The target is cysteine dioxygenase type I from Pseudonocardiaceae.

Target sequence: MLPVRHLRRLVDDIAKSPEIWLSAVRFDLDHRYCLRLRRDDQHEVWLICWDIGQDTLLHDHGGSVGAFAIARGALMEDFGTINSATLRTRRHPTGTAVGFGADYLHNLVNVGMDPTISIHAYSPPLRVMNFYCWLPTGTHHLRAIECDTPEPDTTLLEAQAATLHQP

Starting minibinder sequence: MSREERRNFREAVKEFAFKLFEYGNLSFEEFKELVDEAAKILKKPLLSEEELRKFYETYLENKDNLIQFARYVVSYIAR

Structure prediction before any mutation:
């Protein structure tokens, strides 16, 4: 497992080097486009392309540490830890780089008027993501999904979350 | 949920979360305007004043997690 500070510097450097990722930029209509740029036994790096309004569910990274950087556009984030009762909101403009530990809980959304491009790293490479639903009564674990991509199919989880939402 | 319904859901969450974040401390009437806009994006009935008042109370208690709050409200409307 690589240090968080190393991953943060790595994604920041890659985000500021468009020759590495610009020709690979793609957008899908139904979900984020995710392309793995690098992988070894200790880490992986992903290019993620966000059309307007594309997002994630609230999740962690199954014990991996990580980082992300905004190469173009901006993302809005709710974040906290799996042991915290509260989440906070922040916005990440182009040039932001964020590192996070194994207990980080967050979701991201492109709320802008333009597409967003971000660079993400995980150490070790992703194996599992846990998904959660936030309610005023607290954050509720929905399911662990075994995955080797940051964009697993969450369709059933969205339906499960919908049954929990009521005033 | 159809492809169009998923896009509308994402649009409603995006617009609502963004405006909650940018506008800061909303009055009830300003909050109602944003919730009504979300219902229109979803092509769903407007919420009653009773429902709006309950969500407004939750808003006042949860101003630090606006994306999740926005999804919570929009999910209710989208049912």
């Amino acid at each position: 497992m690589l240090p968080v500070r190393h991953l943060r510097r790595l994604v920041d450097d890659i985000a500021k080097s468009p020759e590495i990722w610009l020709s690979a930029v793609r957008f899908d209509l139904d979900h984020r486009y995710c392309l793995r740029l690098r992988r070894d036994d200790q880490h992986e790096v992903w290019l993620i392309c966000w059309d307007i309004g594309q997002d994630t569910l609230l999740h962690d990274h199954g014990g991996s540490v990580g980082a992300f950087a905004i190469a173009r556009g901006a993302l809005m984030e709710d974040f906290g830890t799996i042991n915290s009762a509260t989440l906070r909101t922040r916005r990440h403009p182009t040039g932001t780089a964020v590192g996070f530990g194994a207990d980080y809980l967050h979701n991201l959304v492109n709320v802008g008027m333009d597409p967003t491009i971000s660079i993400h790293a995980y150490s070790p490479p992703l194996r599992v993501m846990n998904f959660y639903c936030w309610l005023p009564t607290g954050t509720h674990h929905l399911r662990a999904i075994e995955c080797d991509t940051p964009e697993p199919d969450t369709t059933l989880l969205e339906a499960q979350a919908a049954t929990l939402h009521q005033p | 949920m159809s492809r169009e319904e998923r896009r509308n859901f994402r649009e409603a969450v995006k617009e609502f979360a963004f405006k909650l974040f940018e506008y800061g401390n909303l009055s009830f009437e300003e909050f109602k305007e944003l919730v009504d806009e979300a219902a229109k994006i979803l092509k769903k009935p407007l919420l009653s004043e009773e429902e709006l008042r309950k969500f407004y109370e939750t808003y006042l208690e949860n101003k630090d997690n606006l994306i999740q709050f926005a999804r919570y409200v929009v999910s209710y409307i989208a049912r």

All structures and outcomes described here come from computational prediction, and none has been measured in the laboratory.

## Variant 1

With N65->K + L66->P, predicted affinity decreases. In the loop before the binder's helix 4, K65 lies against target L87 and W134, as asparagine did. Proline at the start of the helix still touches target T89 but loses the backbone hydrogen bond to it. Backbone bonds to target R88 and D78 also disappear, suggesting that proline, which is rigid and lacks an amide hydrogen, disturbs this segment.

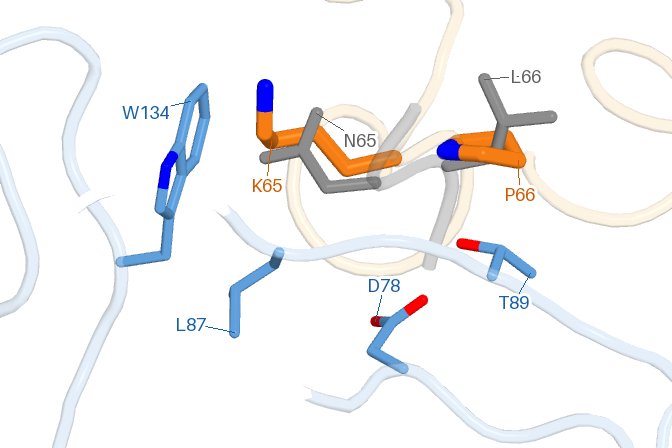
N65->K + L66->P near target D78, L87, T89 and W134, with old side chains in gray, new ones in orange and target residues in blue. The close-ups each come from a single predicted structure, whose polar contacts are dashed; a bond that most other predictions lack is treated as absent in the text.

## Variant 2

N65->F is strongly disfavored by the calculation. Asparagine rests on target L87 and W134, which might seem inviting neighbors for an aromatic ring, but the variant cannot be placed reliably on the target. No contacts are available to explain the result.

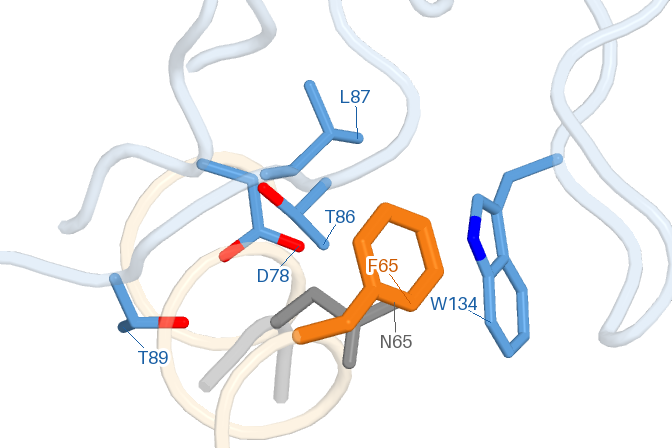
N65->F overlaid on the parent's pose, beside target D78, T86, L87, T89 and W134.

## Variant 3

A17->P + S75->L is far inferior by the score. L75, in helix 4, keeps serine's contact with target H165. In helix 1, position 17 loses its faint contact with target M76, while binder R3 and F21 let go of target D30 and R91. Proline may distort that helix, though the two mutations are not separated.

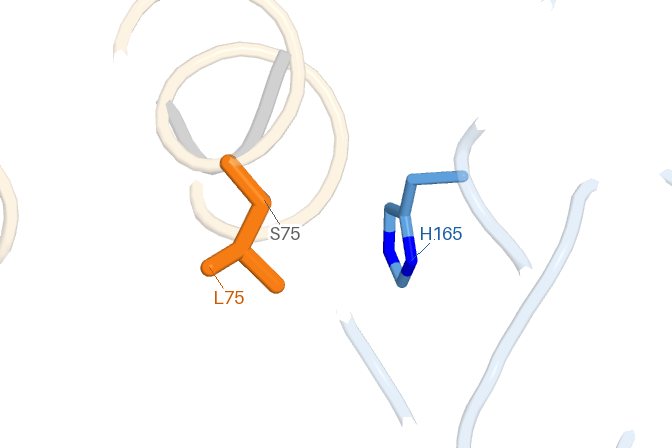
S75->L next to target H165.

## Variant 4

With N65->K + F69->V + R71->W, predicted affinity increases. K65 stays on target L87 and W134, and position 69 in helix 4 only grazes W134 before and after. Farther along that helix, W71 trades arginine's salt bridge with target D55 for a hydrogen bond and lies against target D55, L57 and E158. The indole plausibly suits this mixed patch by offering both a donor and a broad nonpolar face. The gain belongs to the three mutations together, and this variant becomes the parent sequence.

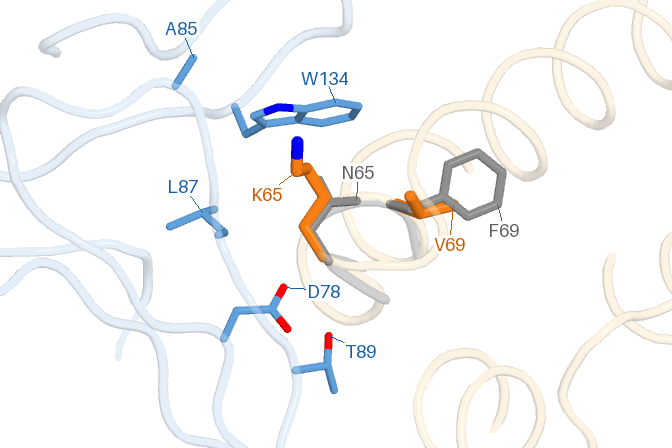
N65->K + F69->V near target D78, A85, L87, T89 and W134.

## Variant 5

The calculation heavily disfavors R10->D + D64->P. In helix 1, a lightly engaged arginine gives way to a negative charge close to target D55, where repulsion is likely. In the loop, D64 pairs its backbone with target R88 and T89 on a strand, whereas proline loses those hydrogen bonds and only brushes T89. Either change could account for the decline.

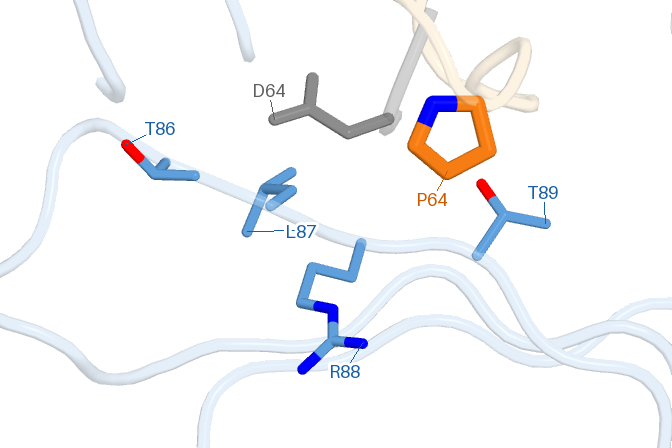
D64->P beside target T86, L87, R88 and T89.

## Variant 6

Predicted affinity decreases sharply with R3->A + I67->V. Alanine removes the salt bridge between the start of helix 1 and target D30. In helix 4, I67 touches target M76, E77, D78, N107 and V109; the shorter valine keeps the backbone bond to D78 but no longer reaches E77 or N107. Lost charge pairing and looser packing may both contribute.

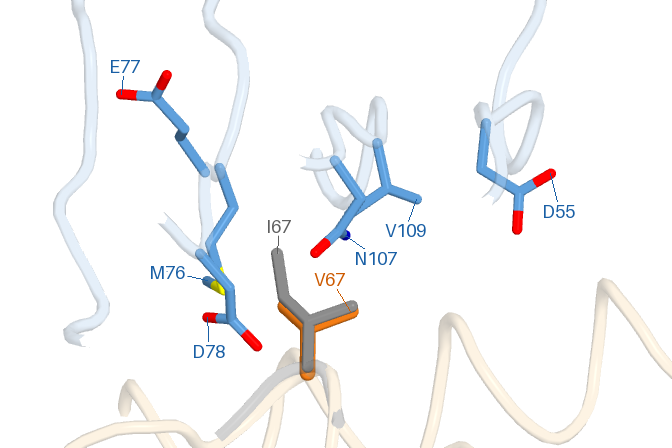
I67->V among target D55, M76, E77, D78, N107 and V109.

## Variant 7

K65->D + Y72->V is much inferior by the score. In the parent, K65 contacts target L87 and W134, and Y72 in helix 4 covers target W134, L135, P136 and H165. The variant has no dependable pose, so any explanation is tentative: it removes a broad ring and puts a negative charge near target D78.

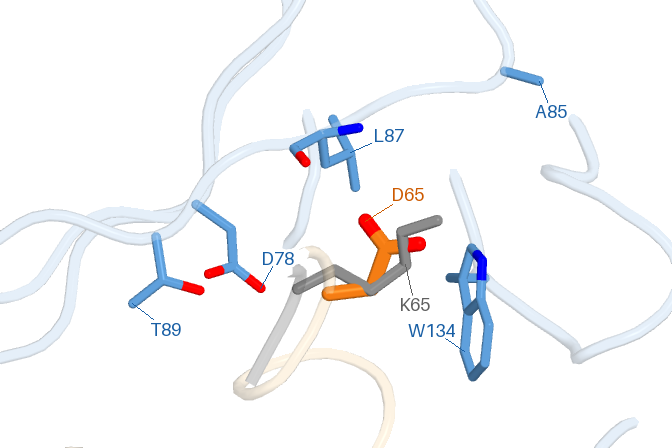
K65->D overlaid on the parent's pose, near target D78, A85, L87, T89 and W134.

## Variant 8

For D64->V + S75->T, predicted affinity decreases substantially. V64 retains backbone bonding to target T89 but loses it to R88, and gives up a negative charge beside that arginine. T75 loses serine's hydrogen bond to target H165 while still touching it and adding A162. The branched side chains may fit these polar sites less well, but their effects cannot be told apart.

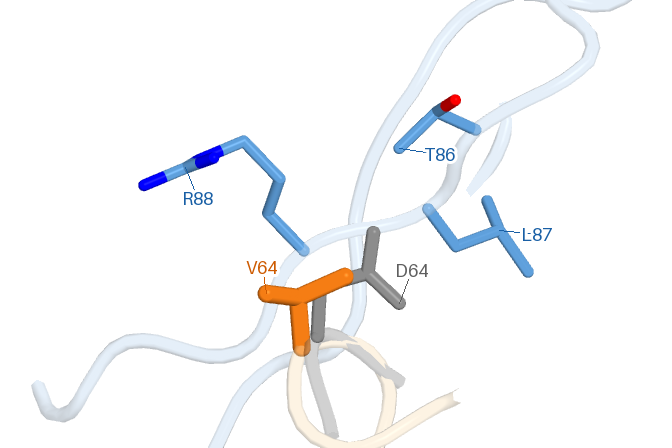
D64->V beside target T86, L87 and R88.

## Variant 9

E11->L + F21->Y is favored by the calculation. Both sit in helix 1, where position 11 has no lasting target contact with either side chain. Y21 keeps phenylalanine's contacts with target M76, T89 and R91 and adds R90, perhaps because a hydroxyl-tipped ring suits this partly polar surface. Binder K14 also gains hydrogen bonds to the backbone of target V111 and G112. Both mutations enter the parent sequence, with neither tested alone.

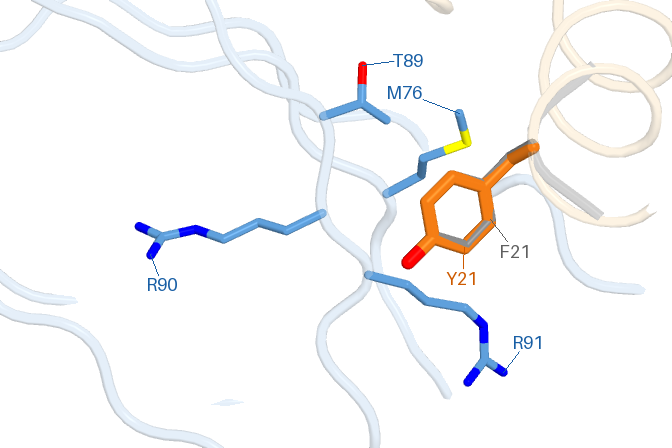
F21->Y against target M76, T89, R90 and R91.

## Variant 10

R6->M + K65->L is far inferior by the score. In helix 1, M6 rests on target E158, which arginine only skimmed. L65 adds target D78 and R88 to lysine's contacts with L87 and W134. Meanwhile, binder K14 loses its bonds to target V111 and G112. Extra packing evidently does not offset the costs, which may include removing two positive charges near acidic target residues.

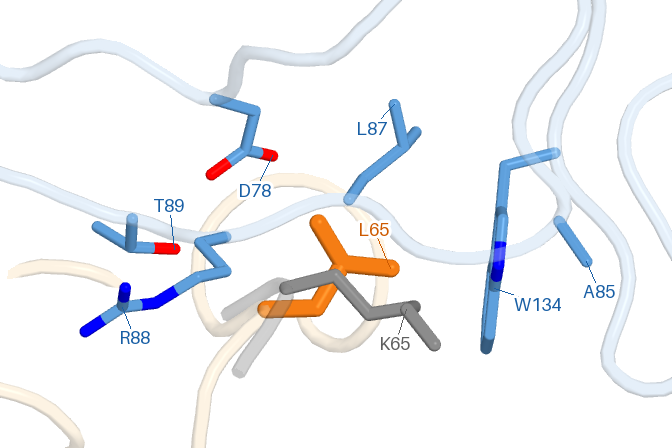
K65->L among target D78, A85, L87, R88, T89 and W134.

## Variant 11

F18->L leaves predicted affinity essentially unchanged. Leucine touches target V111 from helix 1 just as phenylalanine does, although binder Y21 slips off target R90. This hydrophobic contact apparently needs no aromatic ring. The parent sequence keeps F18.

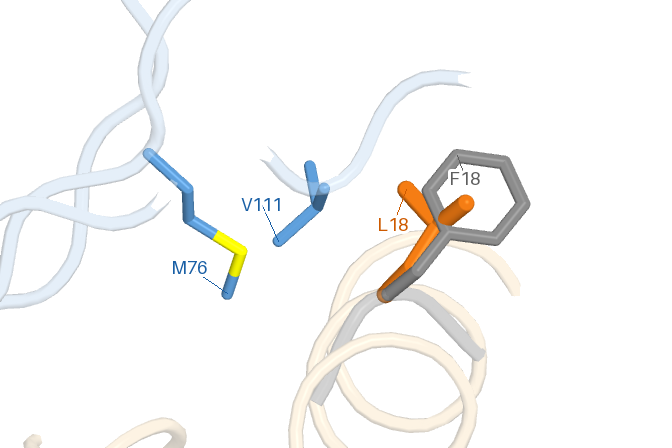
F18->L near target M76 and V111.

## Variant 12

L66->A is about level with the parent by the score. Alanine preserves the packing and backbone hydrogen bond with target T89, though the bond to target D78 goes, as does binder D64's bond to target R88. The leucine side chain seems to contribute little, but the mutation is not adopted.

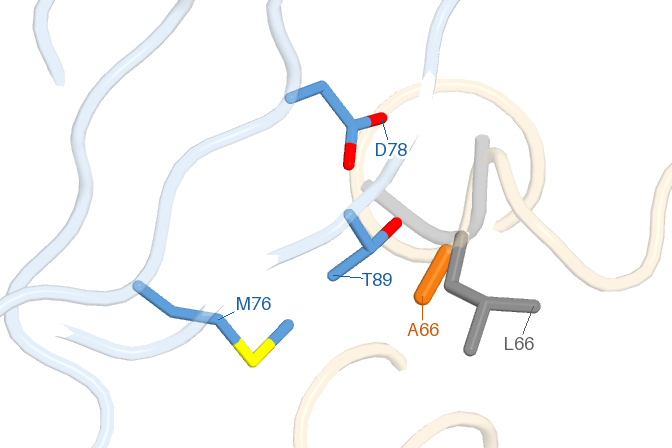
L66->A near target M76, D78 and T89.

## Variant 13

With K14->W + Y72->L, predicted affinity decreases steeply. The parent's K14 lies along target I52, G53 and V111 and bonds to the backbone of V111 and G112, while Y72 spans target W134 to P136 and H165. No reliable complex emerges for the variant. Tryptophan may crowd the first site, and leucine may cover too little of the second.

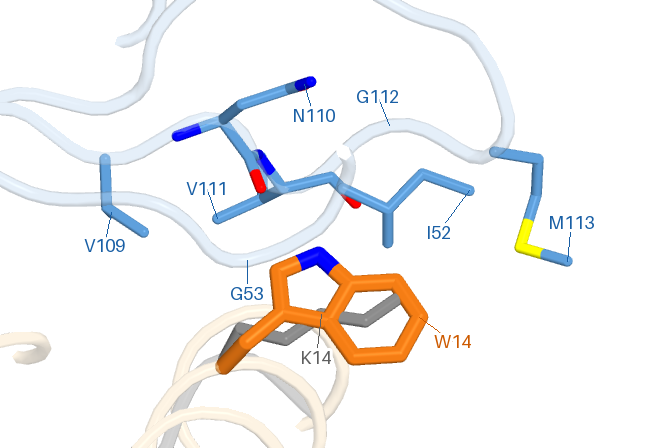
K14->W near target I52, G53 and V109 through M113.

## Variant 14

I67->A is strongly disfavored by the calculation. Isoleucine's packing on target M76, E77, D78, N107 and V109 shrinks to glancing contacts with the last three, and its backbone bond to D78 disappears. Binder K14 also loses its hold on target V111 and G112. This single mutation supports I67 as an anchor whose bulk helps seat the binder.

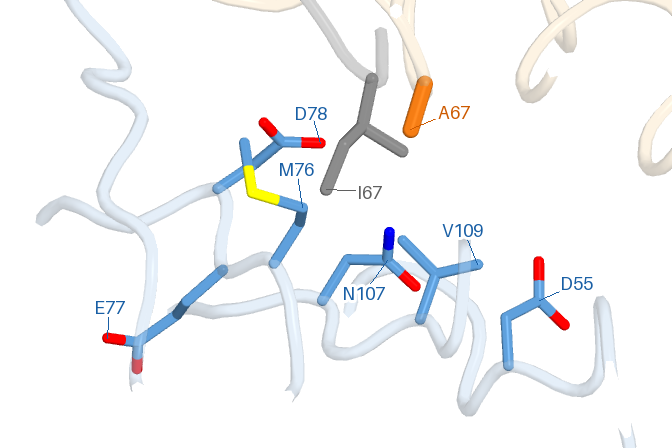
I67->A among target D55, M76, E77, D78, N107 and V109.

## Variant 15

F9->V is superior by the score. Neither side chain makes a consistent target contact from helix 1. Binder I67 even loses its contact with target N107, and binder S75 its hydrogen bond to target H165. The contacts do not explain the gain, which may arise within the binder. V9 joins the parent sequence.

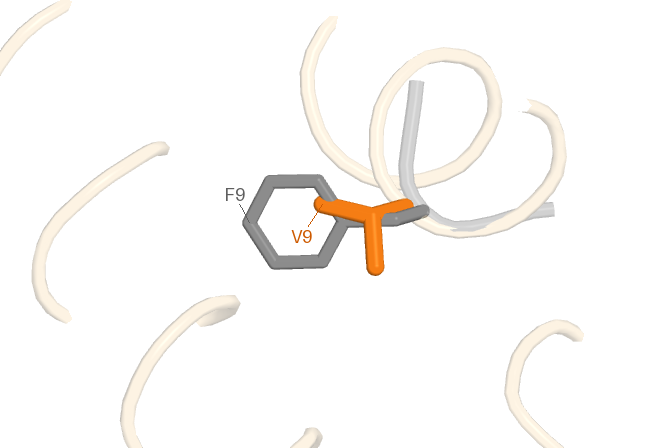
F9->V, with no target residue close enough to be drawn.

## Variant 16

A17->R + L66->Q brings a large decrease in predicted affinity. R17 exchanges alanine's contact with target M76 for a salt bridge to D55 and packing on V109 and V111. Q66 loses the backbone bonds to target D78 and T89, and binder R3, R10 and K14 each lose a contact. The long arginine may shift the binder, but glutamine could share the blame.

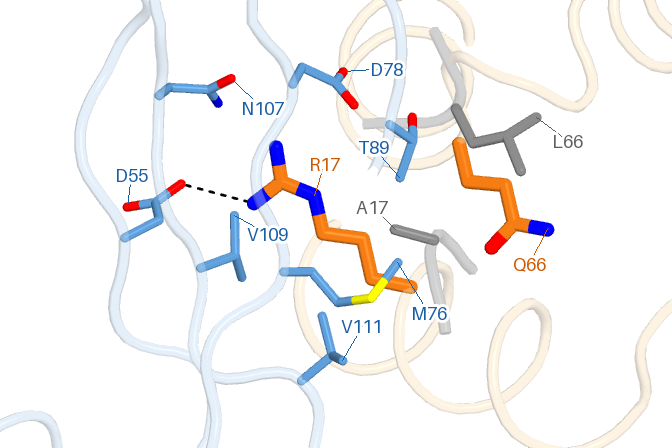
A17->R + L66->Q near target D55, M76, D78, T89, N107, V109 and V111.

## Variant 17

The calculation is roughly indifferent to F18->M + Y72->F. M18 keeps the contact with target V111. F72 retains tyrosine's contacts with target W134, L135, P136 and H165 and adds Q166, suggesting that the ring matters more than the hydroxyl. The parent sequence stays as it is.

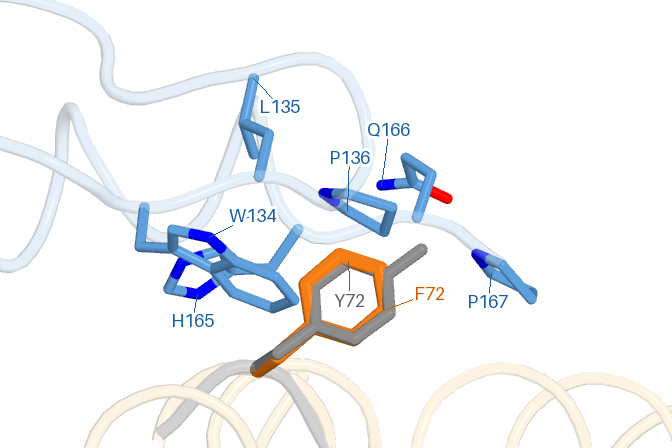
Y72->F against target W134, L135, P136, H165, Q166 and P167.

## Variant 18

With K65->N, predicted affinity decreases markedly. The restored asparagine still touches target L87 and W134 and adds a backbone bond to T89, but binder R7, R10 and A17 lose contacts with target L29, D55 and M76, respectively. This reversion isolates lysine as valuable in the current parent. Its long chain and positive charge near target D78 may help, although no salt bridge appears and the local contacts do not settle the reason.

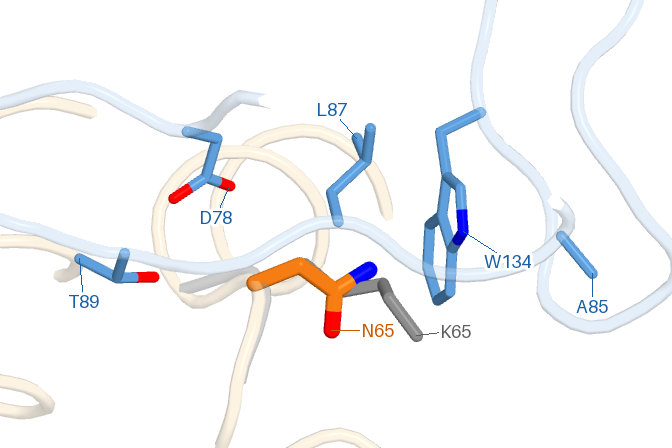
K65->N near target D78, A85, L87, T89 and W134.

## The resulting design

Variant 15 is the best overall, carrying F9->V + E11->L + F21->Y + N65->K + F69->V + R71->W. It is far superior to the starting design by the score, and its interface is predicted with confidence.

Final sequence: MSREERRNVRLAVKEFAFKLYEYGNLSFEEFKELVDEAAKILKKPLLSEEELRKFYETYLENKDKLIQVAWYVVSYIAR

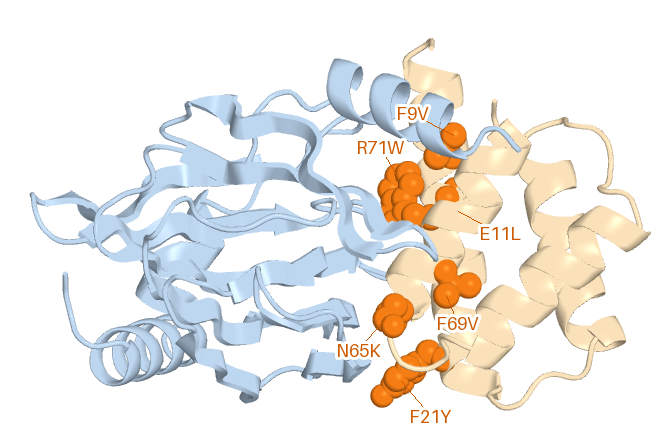
The final complex, with the target in pale blue, the binder in pale orange and side chains that differ from the start as orange spheres.

## What the predictions favor

The predictions favor an interface centered on binder positions 64 to 68, whose backbone bonds to target D78, R88 and T89. They support a full-sized isoleucine at 67 and lysine at 65, each backed by a single mutation. The best design also keeps D64 paired with target R88 and Q68 bonded to target D78 and N107, though Q68 is never varied.

Along helix 4, the favored designs place tryptophan at 71 against target D55 and L57, and an aromatic ring at 72 over target W134 to P136 and H165. Along helix 1, they present arginines at 3, 6, 7 and 10 to the acidic region around target D30, D55 and E158, with K14 reaching the backbone of target G112. A small residue at 17 and an aromatic one at 21 meet target M76. Position 18 accepts several hydrophobic side chains, 66 tolerates alanine, and valine is preferred to phenylalanine at 9.

The clearest changes to avoid are alanine at 67 and phenylalanine or asparagine at 65. Evidence from paired mutations also argues against proline at 17, 64 or 66, negative charge at 10 or 65, and losing the ring at 72. Added contacts at one position are a poor guide to predicted affinity when established contacts elsewhere are lost.